The target is bacterial peptide deformylase.

Target sequence: MIDKCPAKKYNHSVANETLKICKYGDDVLKVKARAIRDIDRHITDLAAAMVQAMHQAPGIGLAAPQVNESVQLLTMDLSVGENPEELLVIINPQIIEAEGYEISEEGCLSVPGYSLPIKRNARIFLQATLLDGQELRAEFDGLKARVLQHEIDHLNGMLIVDRVSSLKRTLIKKEINLKRKSGQW

Starting binder: SPDDLYPPLTAEEKRVAERLAEKRKAQLAEEGEDLTDPETAERDFQDGNMMAAAIPRLLRQRARAAR

The predicted pose of the binder on its target:
């Protein structure tokens, strides 16, 4: 039971500190995240820190397990901080219906250096809770649907390496484990 | 070419990839690094985001157009 992500608790008192992103091999990424029962100060502080980390990476999506928090919280922002109205922060997301398929390459901040062809549903119908406690029920397609499915996978302990053929997955995991042993990961 | 194995980037994917690339270019410039340096470019795109493959495809497309 070894956790490779930094043991230091998140500290938001330093103005320019950014949450560190966990990488493949960190056990928190393999665990199904817990549902959030109460939206308290910890959750709202975490969400704000995650938005900052996502923008600074830069990235367009982030899930709480990637910052060593095993809770069902994710962020998405295709504008990369340019348009506040495009920021989505949701908790306890559930895909209630899905239609169609598209294949496109996906990278992941937790699996740097890899870009893999991933099959996703083309359109999803999502139920979730916003940070103000309101229910969200919405349809997404295109890139938003792809990002949301990617981030929801993190909440279920899955990475993009888990969505390719078993042969490709074995080769990738071998390559990464060699890099980990040599300090290059 | 690996670029031909997948459908062309949608207009949305191109806009997002361009936005990510520009944001990263600005960050590297503040750190005194130059994204046009090949080692920096390779390392940066291997540090990966959701659109990691789209960014190199877009940059290669720009390079061909500039010739």
């Amino acid at each position: 039971m070894i956790d490779k992500c930094p043991a230091k608790k998140y500290n938001h008192s330093v103005a320019n500190e950014t949450l560190k992103i966990c990488k493949y091999g960190d056990d928190v990424l393999k665990v199904k995240a817990r549902a959030i029962r109460d939206i308290d100060r910890h959750i709202t502080d975490l969400a704000a820190a995650m938005v900052q980390a996502m923008h600074q990476a830069p990235g367009i999506g982030l899930a709480a397990p990637q910052v060593n928090e095993s809770v069902q919280l994710l962020t998405m922002d295709l504008s990369v901080g340019e348009n506040p109205e495009e920021l989505l922060v949701i908790i306890n997301p559930q895909i209630i219906e899905a239609e169609g398929y598209e294949i496109s390459e996906e990278g992941c901040l937790s699996v740097p250096g890899y870009s893999l062809p991933i099959k996703r549903n083309a359109r999803i119908f999502l139920q979730a809770t916003l940070l103000d406690g309101q229910e969200l029920r919405a349809e997404f397609d295109g890139l938003k649907a792809r990002v949301l499915q990617h981030e929801i996978d993190h909440l279920n302990g899955m990475l993009i390496v888990d969505r390719v053929s078993s042969l490709k997955r074995t080769l990738i995991k071998k390559e990464i484990n060699l890099k980990r042993k040599s300090g290059q990961w | 070419s690996p670029d031909d194995l997948y459908p062309p980037l949608t207009a949305e994917e191109k806009r997002v990839a361009e936005r990510l690339a520009e944001k990263r270019k600005a960050q590297l410039a503040e750190e005194g690094e130059d994204l046009t340096d090949p080692e920096t470019a390779e390392r940066d795109f291997q540090d990966g985001n959701m659109m990691a493959a789209a960014i190199p495809r877009l940059l290669r497309q720009r390079a061909r157009a500039a010739r």

All structures and effects described here come from computational prediction, not measurement.

## Candidate 1

Problem: Is binding predicted to be weaker or stronger with the binder mutations p.Glu12Lys and p.Leu20Lys?

Solution: Much weaker. In the parent, meaning the best design so far, both positions lie in helix 1. Glu12 rests against target Leu143 and hydrogen-bonds to its backbone, while Leu20 covers target Pro58, Gly59, Ile60 and Val80. Lysines probably suit these largely nonpolar patches poorly, but the candidate cannot be placed reliably on the target, and the two effects cannot be separated here.

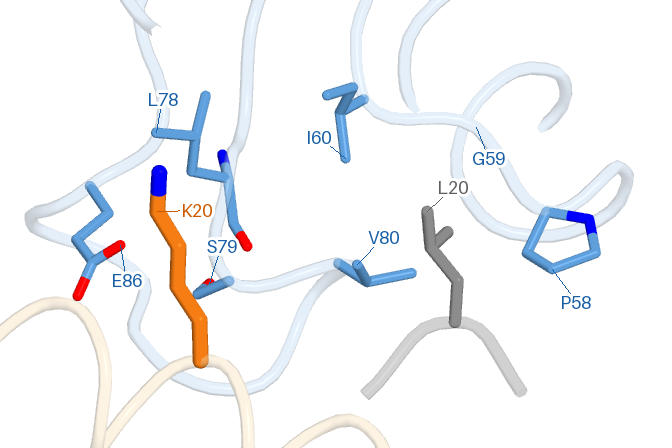
Binder p.Leu20Lys laid onto the parent's pose near target Pro58, Ile60 and Val80, with the old side chain gray, the new one orange and target residues blue. Only one of the repeated predictions is pictured each time, with dashes for its possible hydrogen bonds; a bond that most other predictions lack is treated as absent in the text.

## Candidate 2

Problem: How do p.Arg19Trp, p.Asp47Leu and p.Met50Asn affect the computed thermodynamic favourability of binding?

Solution: It goes down. The binder's loop residue Met50 nestles among target Ile60, Glu106, Arg146, Val147 and His150. The shorter, polar Asn50 keeps only the backbone hydrogen bond to target Gly107, so lost packing is a plausible cause. The other mutations may contribute: Trp19 hydrogen-bonds to the target backbone at Ser79 instead of Leu78, while binder position 47 stays peripheral.

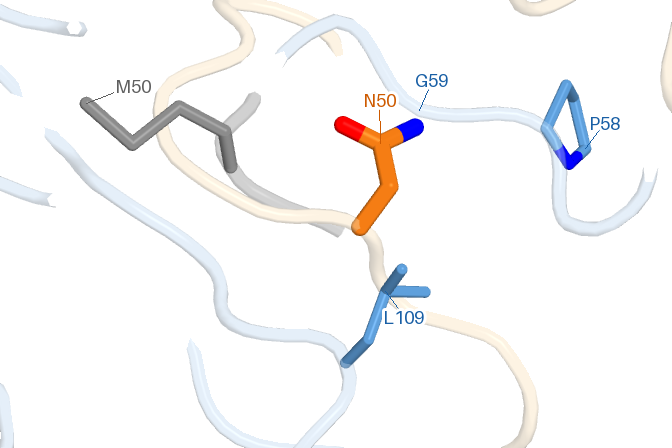
Binder p.Met50Asn with target Pro58, Gly59 and Leu109, the parent laid onto the new pose.

## Candidate 3

Problem: Is the binder predicted to improve with p.Arg19Tyr and p.Gln46Glu?

Solution: It appears not; little changes. Tyr19 lies against target Ser79 and Val80 but lacks arginine's hydrogen bond to target Leu78. In binder helix 2, Glu46 loses the backbone bond to target Gly113. Neither bond seems essential.

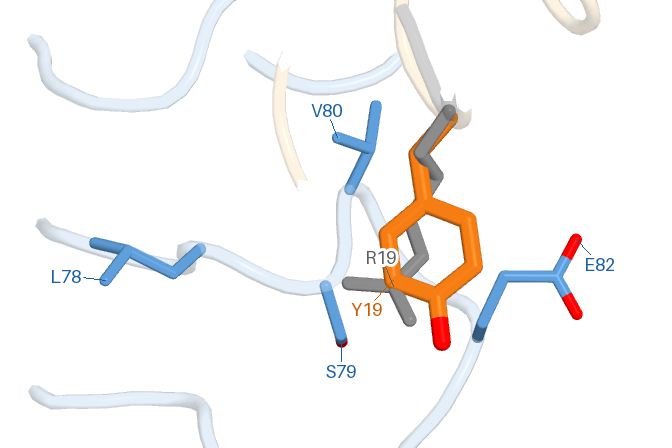
Binder p.Arg19Tyr with target Leu78, Ser79, Val80 and Glu82.

## Candidate 4

Problem: What is the predicted verdict on p.Pro7Tyr and p.Ala53Ser?

Solution: Neutral. Binder Pro7 only grazes target Ile103, whereas Tyr7 packs against it and target Pro117. In helix 3, Ser53 replaces alanine's packing against target Glu105 with hydrogen bonds to that residue and target Ser115. Binder Tyr6 and Met51 lose contacts, however, which may offset the gains.

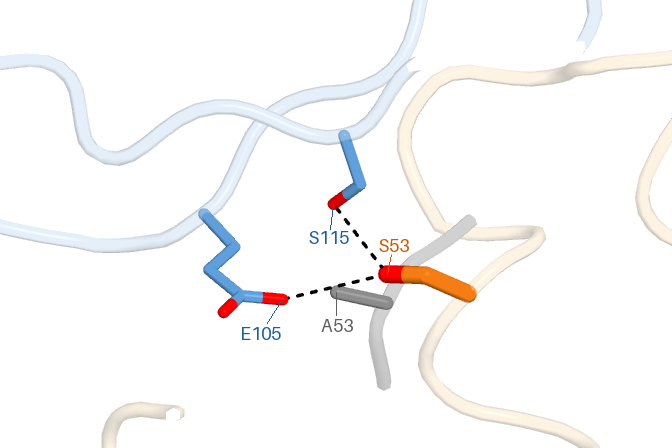
Binder p.Ala53Ser with target Glu105 and Ser115.

## Candidate 5

Problem: Weaker or stronger: modelled binding with p.Gln46Glu and p.Met50Phe?

Solution: Neither. Phe50 meets the same target residues as methionine, suggesting that this pocket accepts an aromatic ring. Binder Glu46 and Asn49 lose hydrogen bonds to target Gly113 and Pro58, respectively, so any benefit from the ring could be masked.

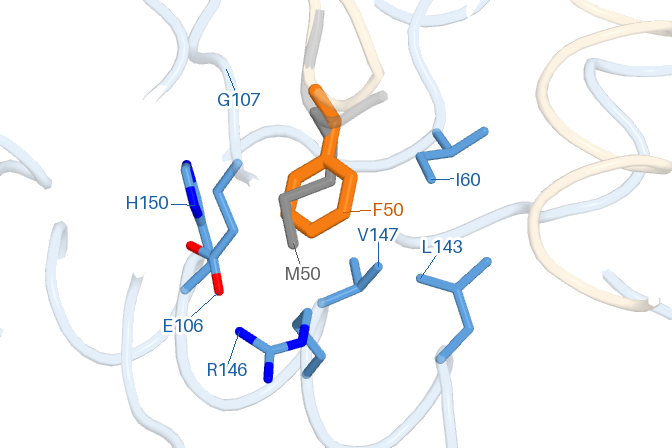
Binder p.Met50Phe with target Ile60, Glu106, Arg146, Val147 and His150.

## Candidate 6

Problem: What does p.Phe45His do to the predicted favourability of binding?

Solution: It is essentially unaffected. Phe45, in binder helix 2, has no consistent contact, and histidine merely brushes target Gly113. A salt bridge appears between binder Arg19 and target Glu82 without evident benefit.

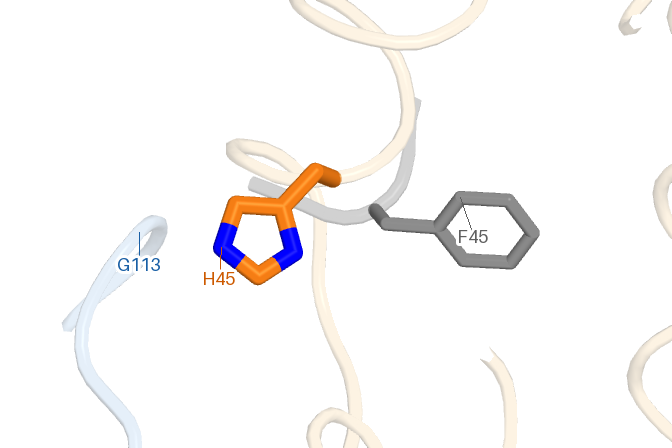
Binder p.Phe45His with target Gly113.

## Candidate 7

Problem: Do p.Tyr6Phe, p.Leu20Phe and p.Gly48Glu improve the binder?

Solution: It appears not; predicted binding worsens sharply. In the parent, Tyr6 lies against target Glu105 and Pro117, Leu20 covers the patch around target Ile60, and Gly48 skims target Cys108 and Leu109. Larger side chains at binder positions 20 and 48 might crowd the interface, but no trustworthy pose emerges to show which mutation matters.

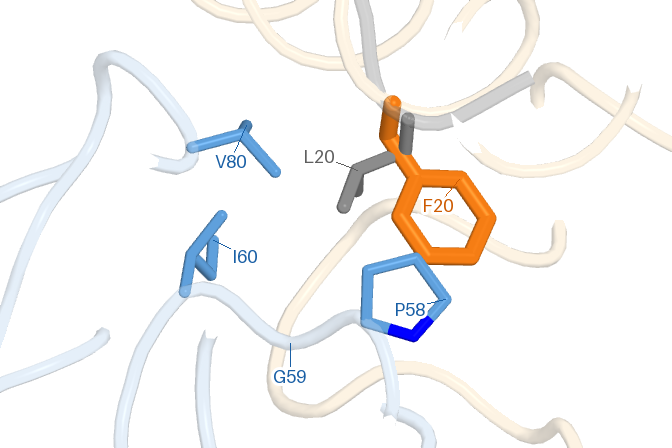
Binder p.Leu20Phe with target Pro58, Gly59, Ile60 and Val80.

## Candidate 8

Problem: What is the computed verdict on p.Gln46Leu and p.Ala52Asn?

Solution: Neutral. Leu46 gives up the backbone bond to target Gly113, and Asn52 gains only glancing contact with target Glu105 and Gly107. Binder Asn49 and Met50 also lose hydrogen bonds; new packing of binder Phe45 against target Tyr114 may compensate.

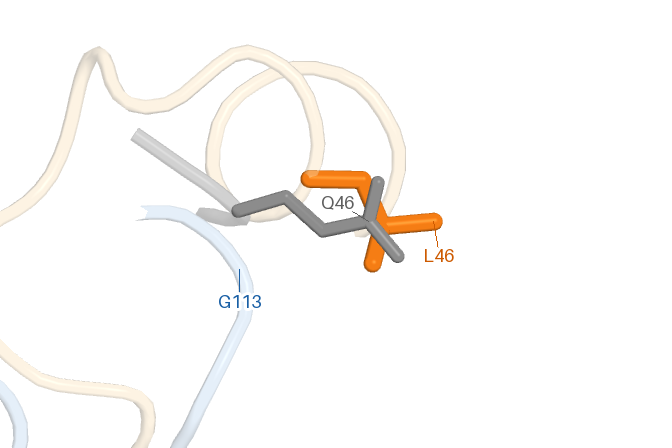
Binder p.Gln46Leu with target Gly113.

## Candidate 9

Problem: Should we expect weaker or stronger binding with p.Pro56Lys?

Solution: Stronger, by prediction, and this candidate becomes the parent. Neither residue at this helix 3 position holds a contact with the target. Elsewhere, binder Gly48 gains backbone hydrogen bonds with target Cys108 and Leu109, and binder Arg19 forms a salt bridge with target Glu82. Proline lacks the amide hydrogen used in helical bonding, so replacing it may relax the helix and help the preceding loop settle.

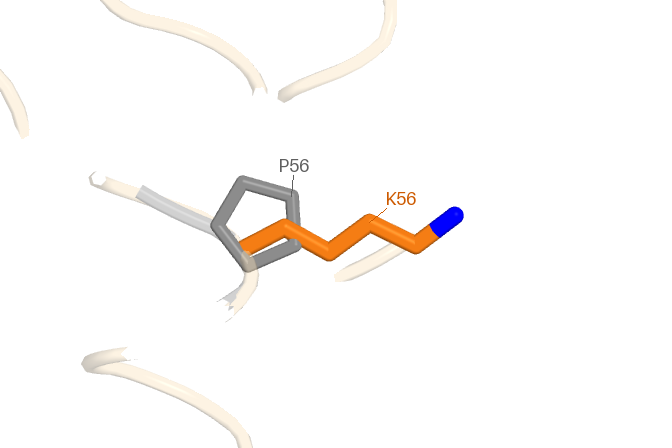
Binder p.Pro56Lys, with no target residue close enough to draw.

## Candidate 10

Problem: How does p.Glu12Lys alone affect the modelled favourability of binding?

Solution: It falls steeply, so this mutation could suffice to explain candidate 1. The parent's Glu12 packs and hydrogen-bonds at target Leu143; with lysine, no dependable binding arrangement is found. Positive charge may be unwelcome there, perhaps because of neighbouring target Lys144.

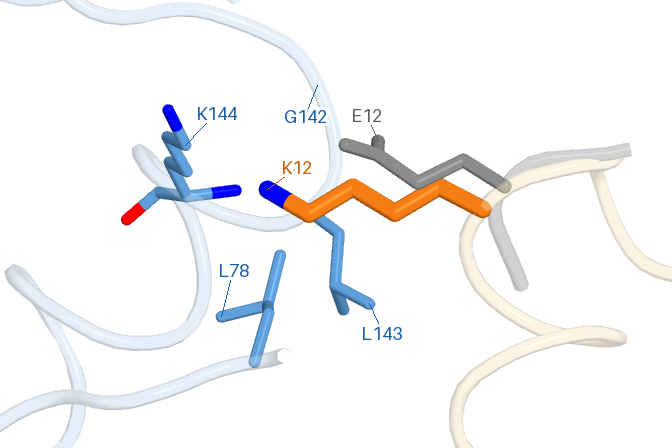
Binder p.Glu12Lys laid onto the parent's pose, with target Leu78, Gly142, Leu143 and Lys144.

## Candidate 11

Problem: Is the binder improved by p.Tyr6Arg, p.Gly48His and p.Met50Asn?

Solution: It appears not; computed binding is far worse, and the pose shifts. His48 loses the backbone bonds to target Cys108 and Leu109, while Asn50 leaves the pocket to lie along target residues 107–109. Arg6 forms a salt bridge with target Glu105 but approaches the like charge of target Lys168. Disruption of the binder's loop is a likely cause, though no mutation is isolated.

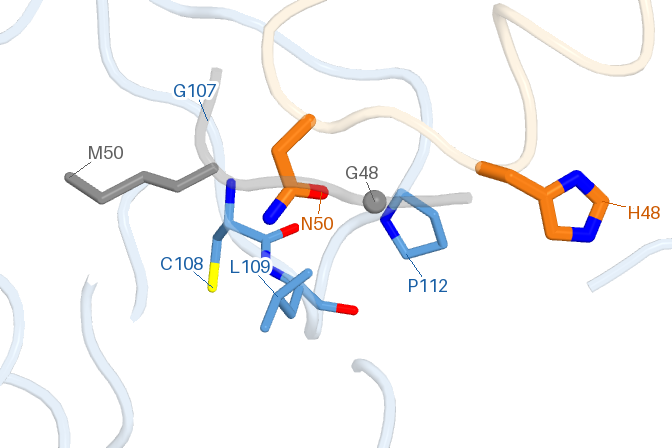
Binder p.Met50Asn and p.Gly48His with target Gly107, Cys108, Leu109 and Pro112, the parent laid onto the new pose.

## Candidate 12

Problem: What verdict does the prediction give p.Met50Leu?

Solution: Neutral. Leucine loses contact with target Arg146 but still packs against target Glu106, Val147 and His150 and keeps the backbone bond to target Gly107. Hydrophobic bulk seems to matter more here than exact shape.

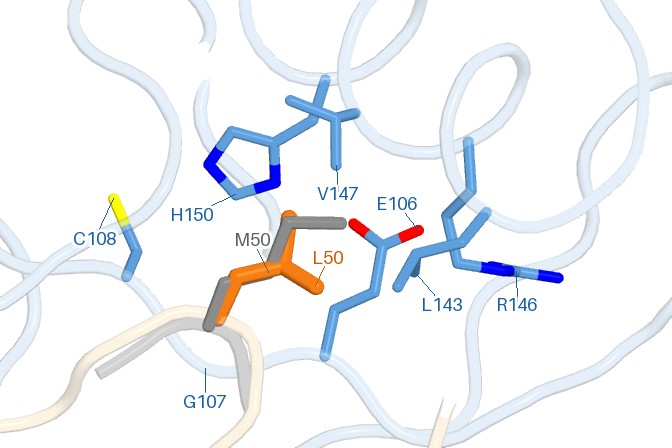
Binder p.Met50Leu with target Glu106, Gly107, Arg146, Val147 and His150.

## Candidate 13

Problem: Weaker or stronger: predicted binding with p.Glu12Val?

Solution: Neither. Valine keeps the packing against target Leu143 without glutamate's hydrogen bond. Both that bond and the negative charge look dispensable, which suggests that candidate 10 suffers from what lysine introduces.

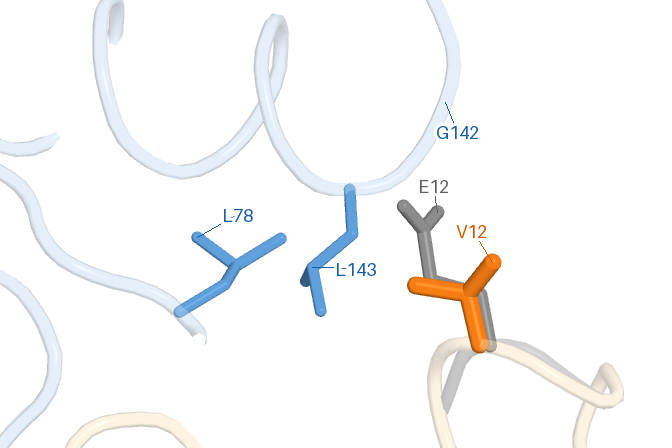
Binder p.Glu12Val with target Leu78, Gly142 and Leu143.

## Candidate 14

Problem: How does the computed favourability of binding respond to p.Asp44Met, p.Asp47Asn and p.Met50Phe?

Solution: It goes up, and all three pass into the new parent. Phe50 adds target Ile60 to the contacts methionine makes in the outgoing parent. Asn47 hydrogen-bonds to the backbone of target Ala57, whereas aspartate only skims the target. Binder position 44 has no stable contact either way. Some hydrogen bonds elsewhere disappear, and the gain cannot be assigned to one mutation.

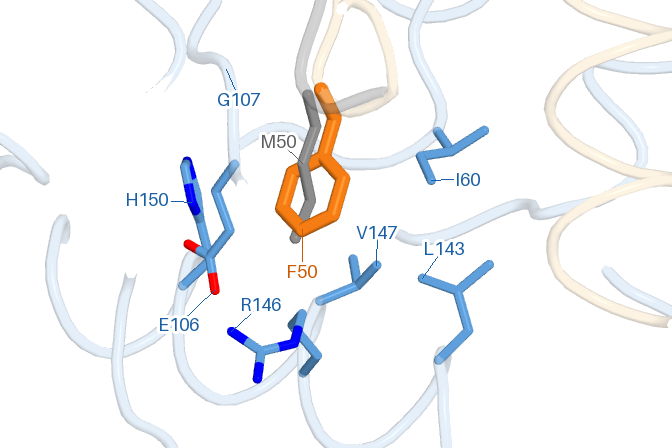
Binder p.Met50Phe with target Ile60, Glu106, Arg146, Val147 and His150.

## Candidate 15

Problem: Do p.Ala21Leu and p.Asn47Asp improve the binder?

Solution: It appears so; predicted binding improves greatly, and both are kept. Restoring Asp47 removes the bond to target Ala57, and position 21 in binder helix 1 has no lasting target contact before or after, so local contacts do not explain the gain. Elsewhere, binder Phe45 gains packing and a backbone bond with target Gly113, and binder Glu12 recovers its bond to target Leu143. Leucine might act by adjusting how the binder's helices pack.

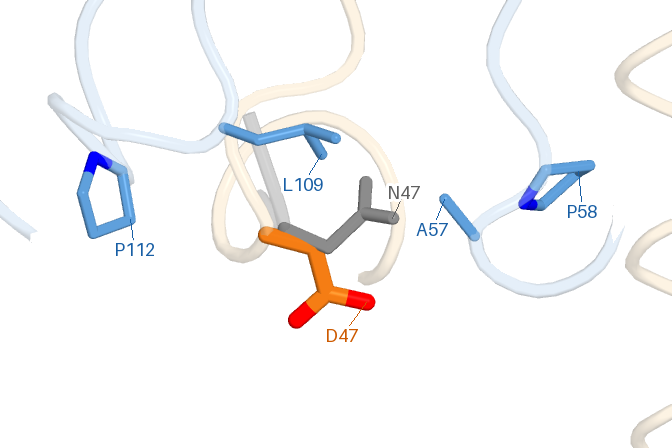
Binder p.Asn47Asp with target Ala57, Pro58, Leu109 and Pro112.

## Candidate 16

Problem: What is the modelled verdict on p.Gly48Phe and p.Ala52Leu?

Solution: Strongly detrimental, so the parent stays. Leu52 packs against target Gly113 and Ser115, going beyond alanine's light touch, but Phe48 loses the backbone bonds to target Cys108 and Leu109. Binder Phe45 also lets go of target Gly113 and Tyr114. The loop probably needs glycine's small size or flexibility, although Leu52 may share the responsibility.

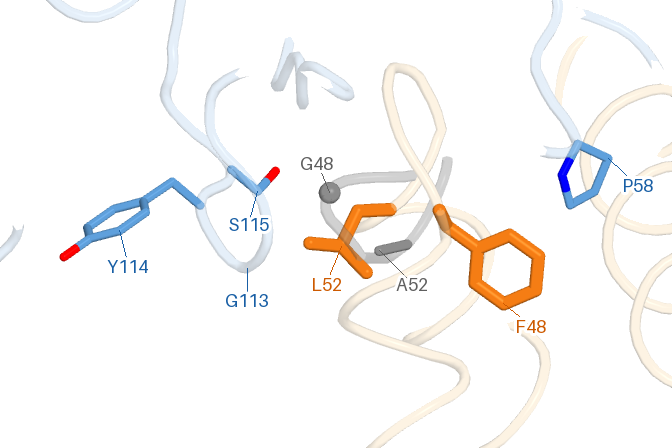
Binder p.Gly48Phe and p.Ala52Leu with target Pro58, Gly113, Tyr114 and Ser115, the parent laid onto the new pose.

## What the target wants

The best design overall is candidate 15, which carries p.Ala21Leu, p.Asp44Met, p.Met50Phe and p.Pro56Lys and is predicted to bind far better than the start.

Final binder: SPDDLYPPLTAEEKRVAERLLEKRKAQLAEEGEDLTDPETAERMFQDGNFMAAAIKRLLRQRARAAR

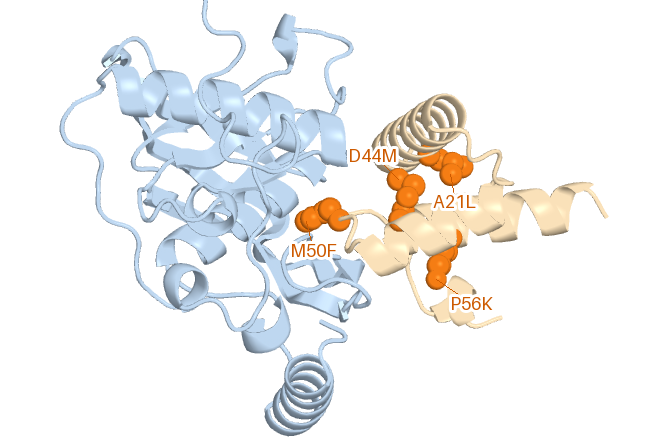
The final complex, with the target pale blue, the binder pale orange and side chains that differ from the start as orange spheres.

The predictions favour a binder whose helix 1 lays nonpolar Val16 and Leu20 across target Pro58, Ile60, Leu78, Val80 and Leu143, flanked by polar contacts from binder Arg19, Lys23 and Gln27. Binder position 12 accepts glutamate or valine.

In the binder's loop, they favour Gly48, pairing with the backbone of target Cys108 and Leu109, and a hydrophobic residue at 50 (phenylalanine, methionine or leucine) against target Val147 and His150. Positions outside the interface also count: lysine is preferred to proline at binder position 56, and Leu21 and Met44 accompany gains.

They disfavour lysine at binder position 12. On evidence from combined mutations only, they also argue against replacing Gly48, putting asparagine at 50, or exchanging Leu20 for lysine or phenylalanine.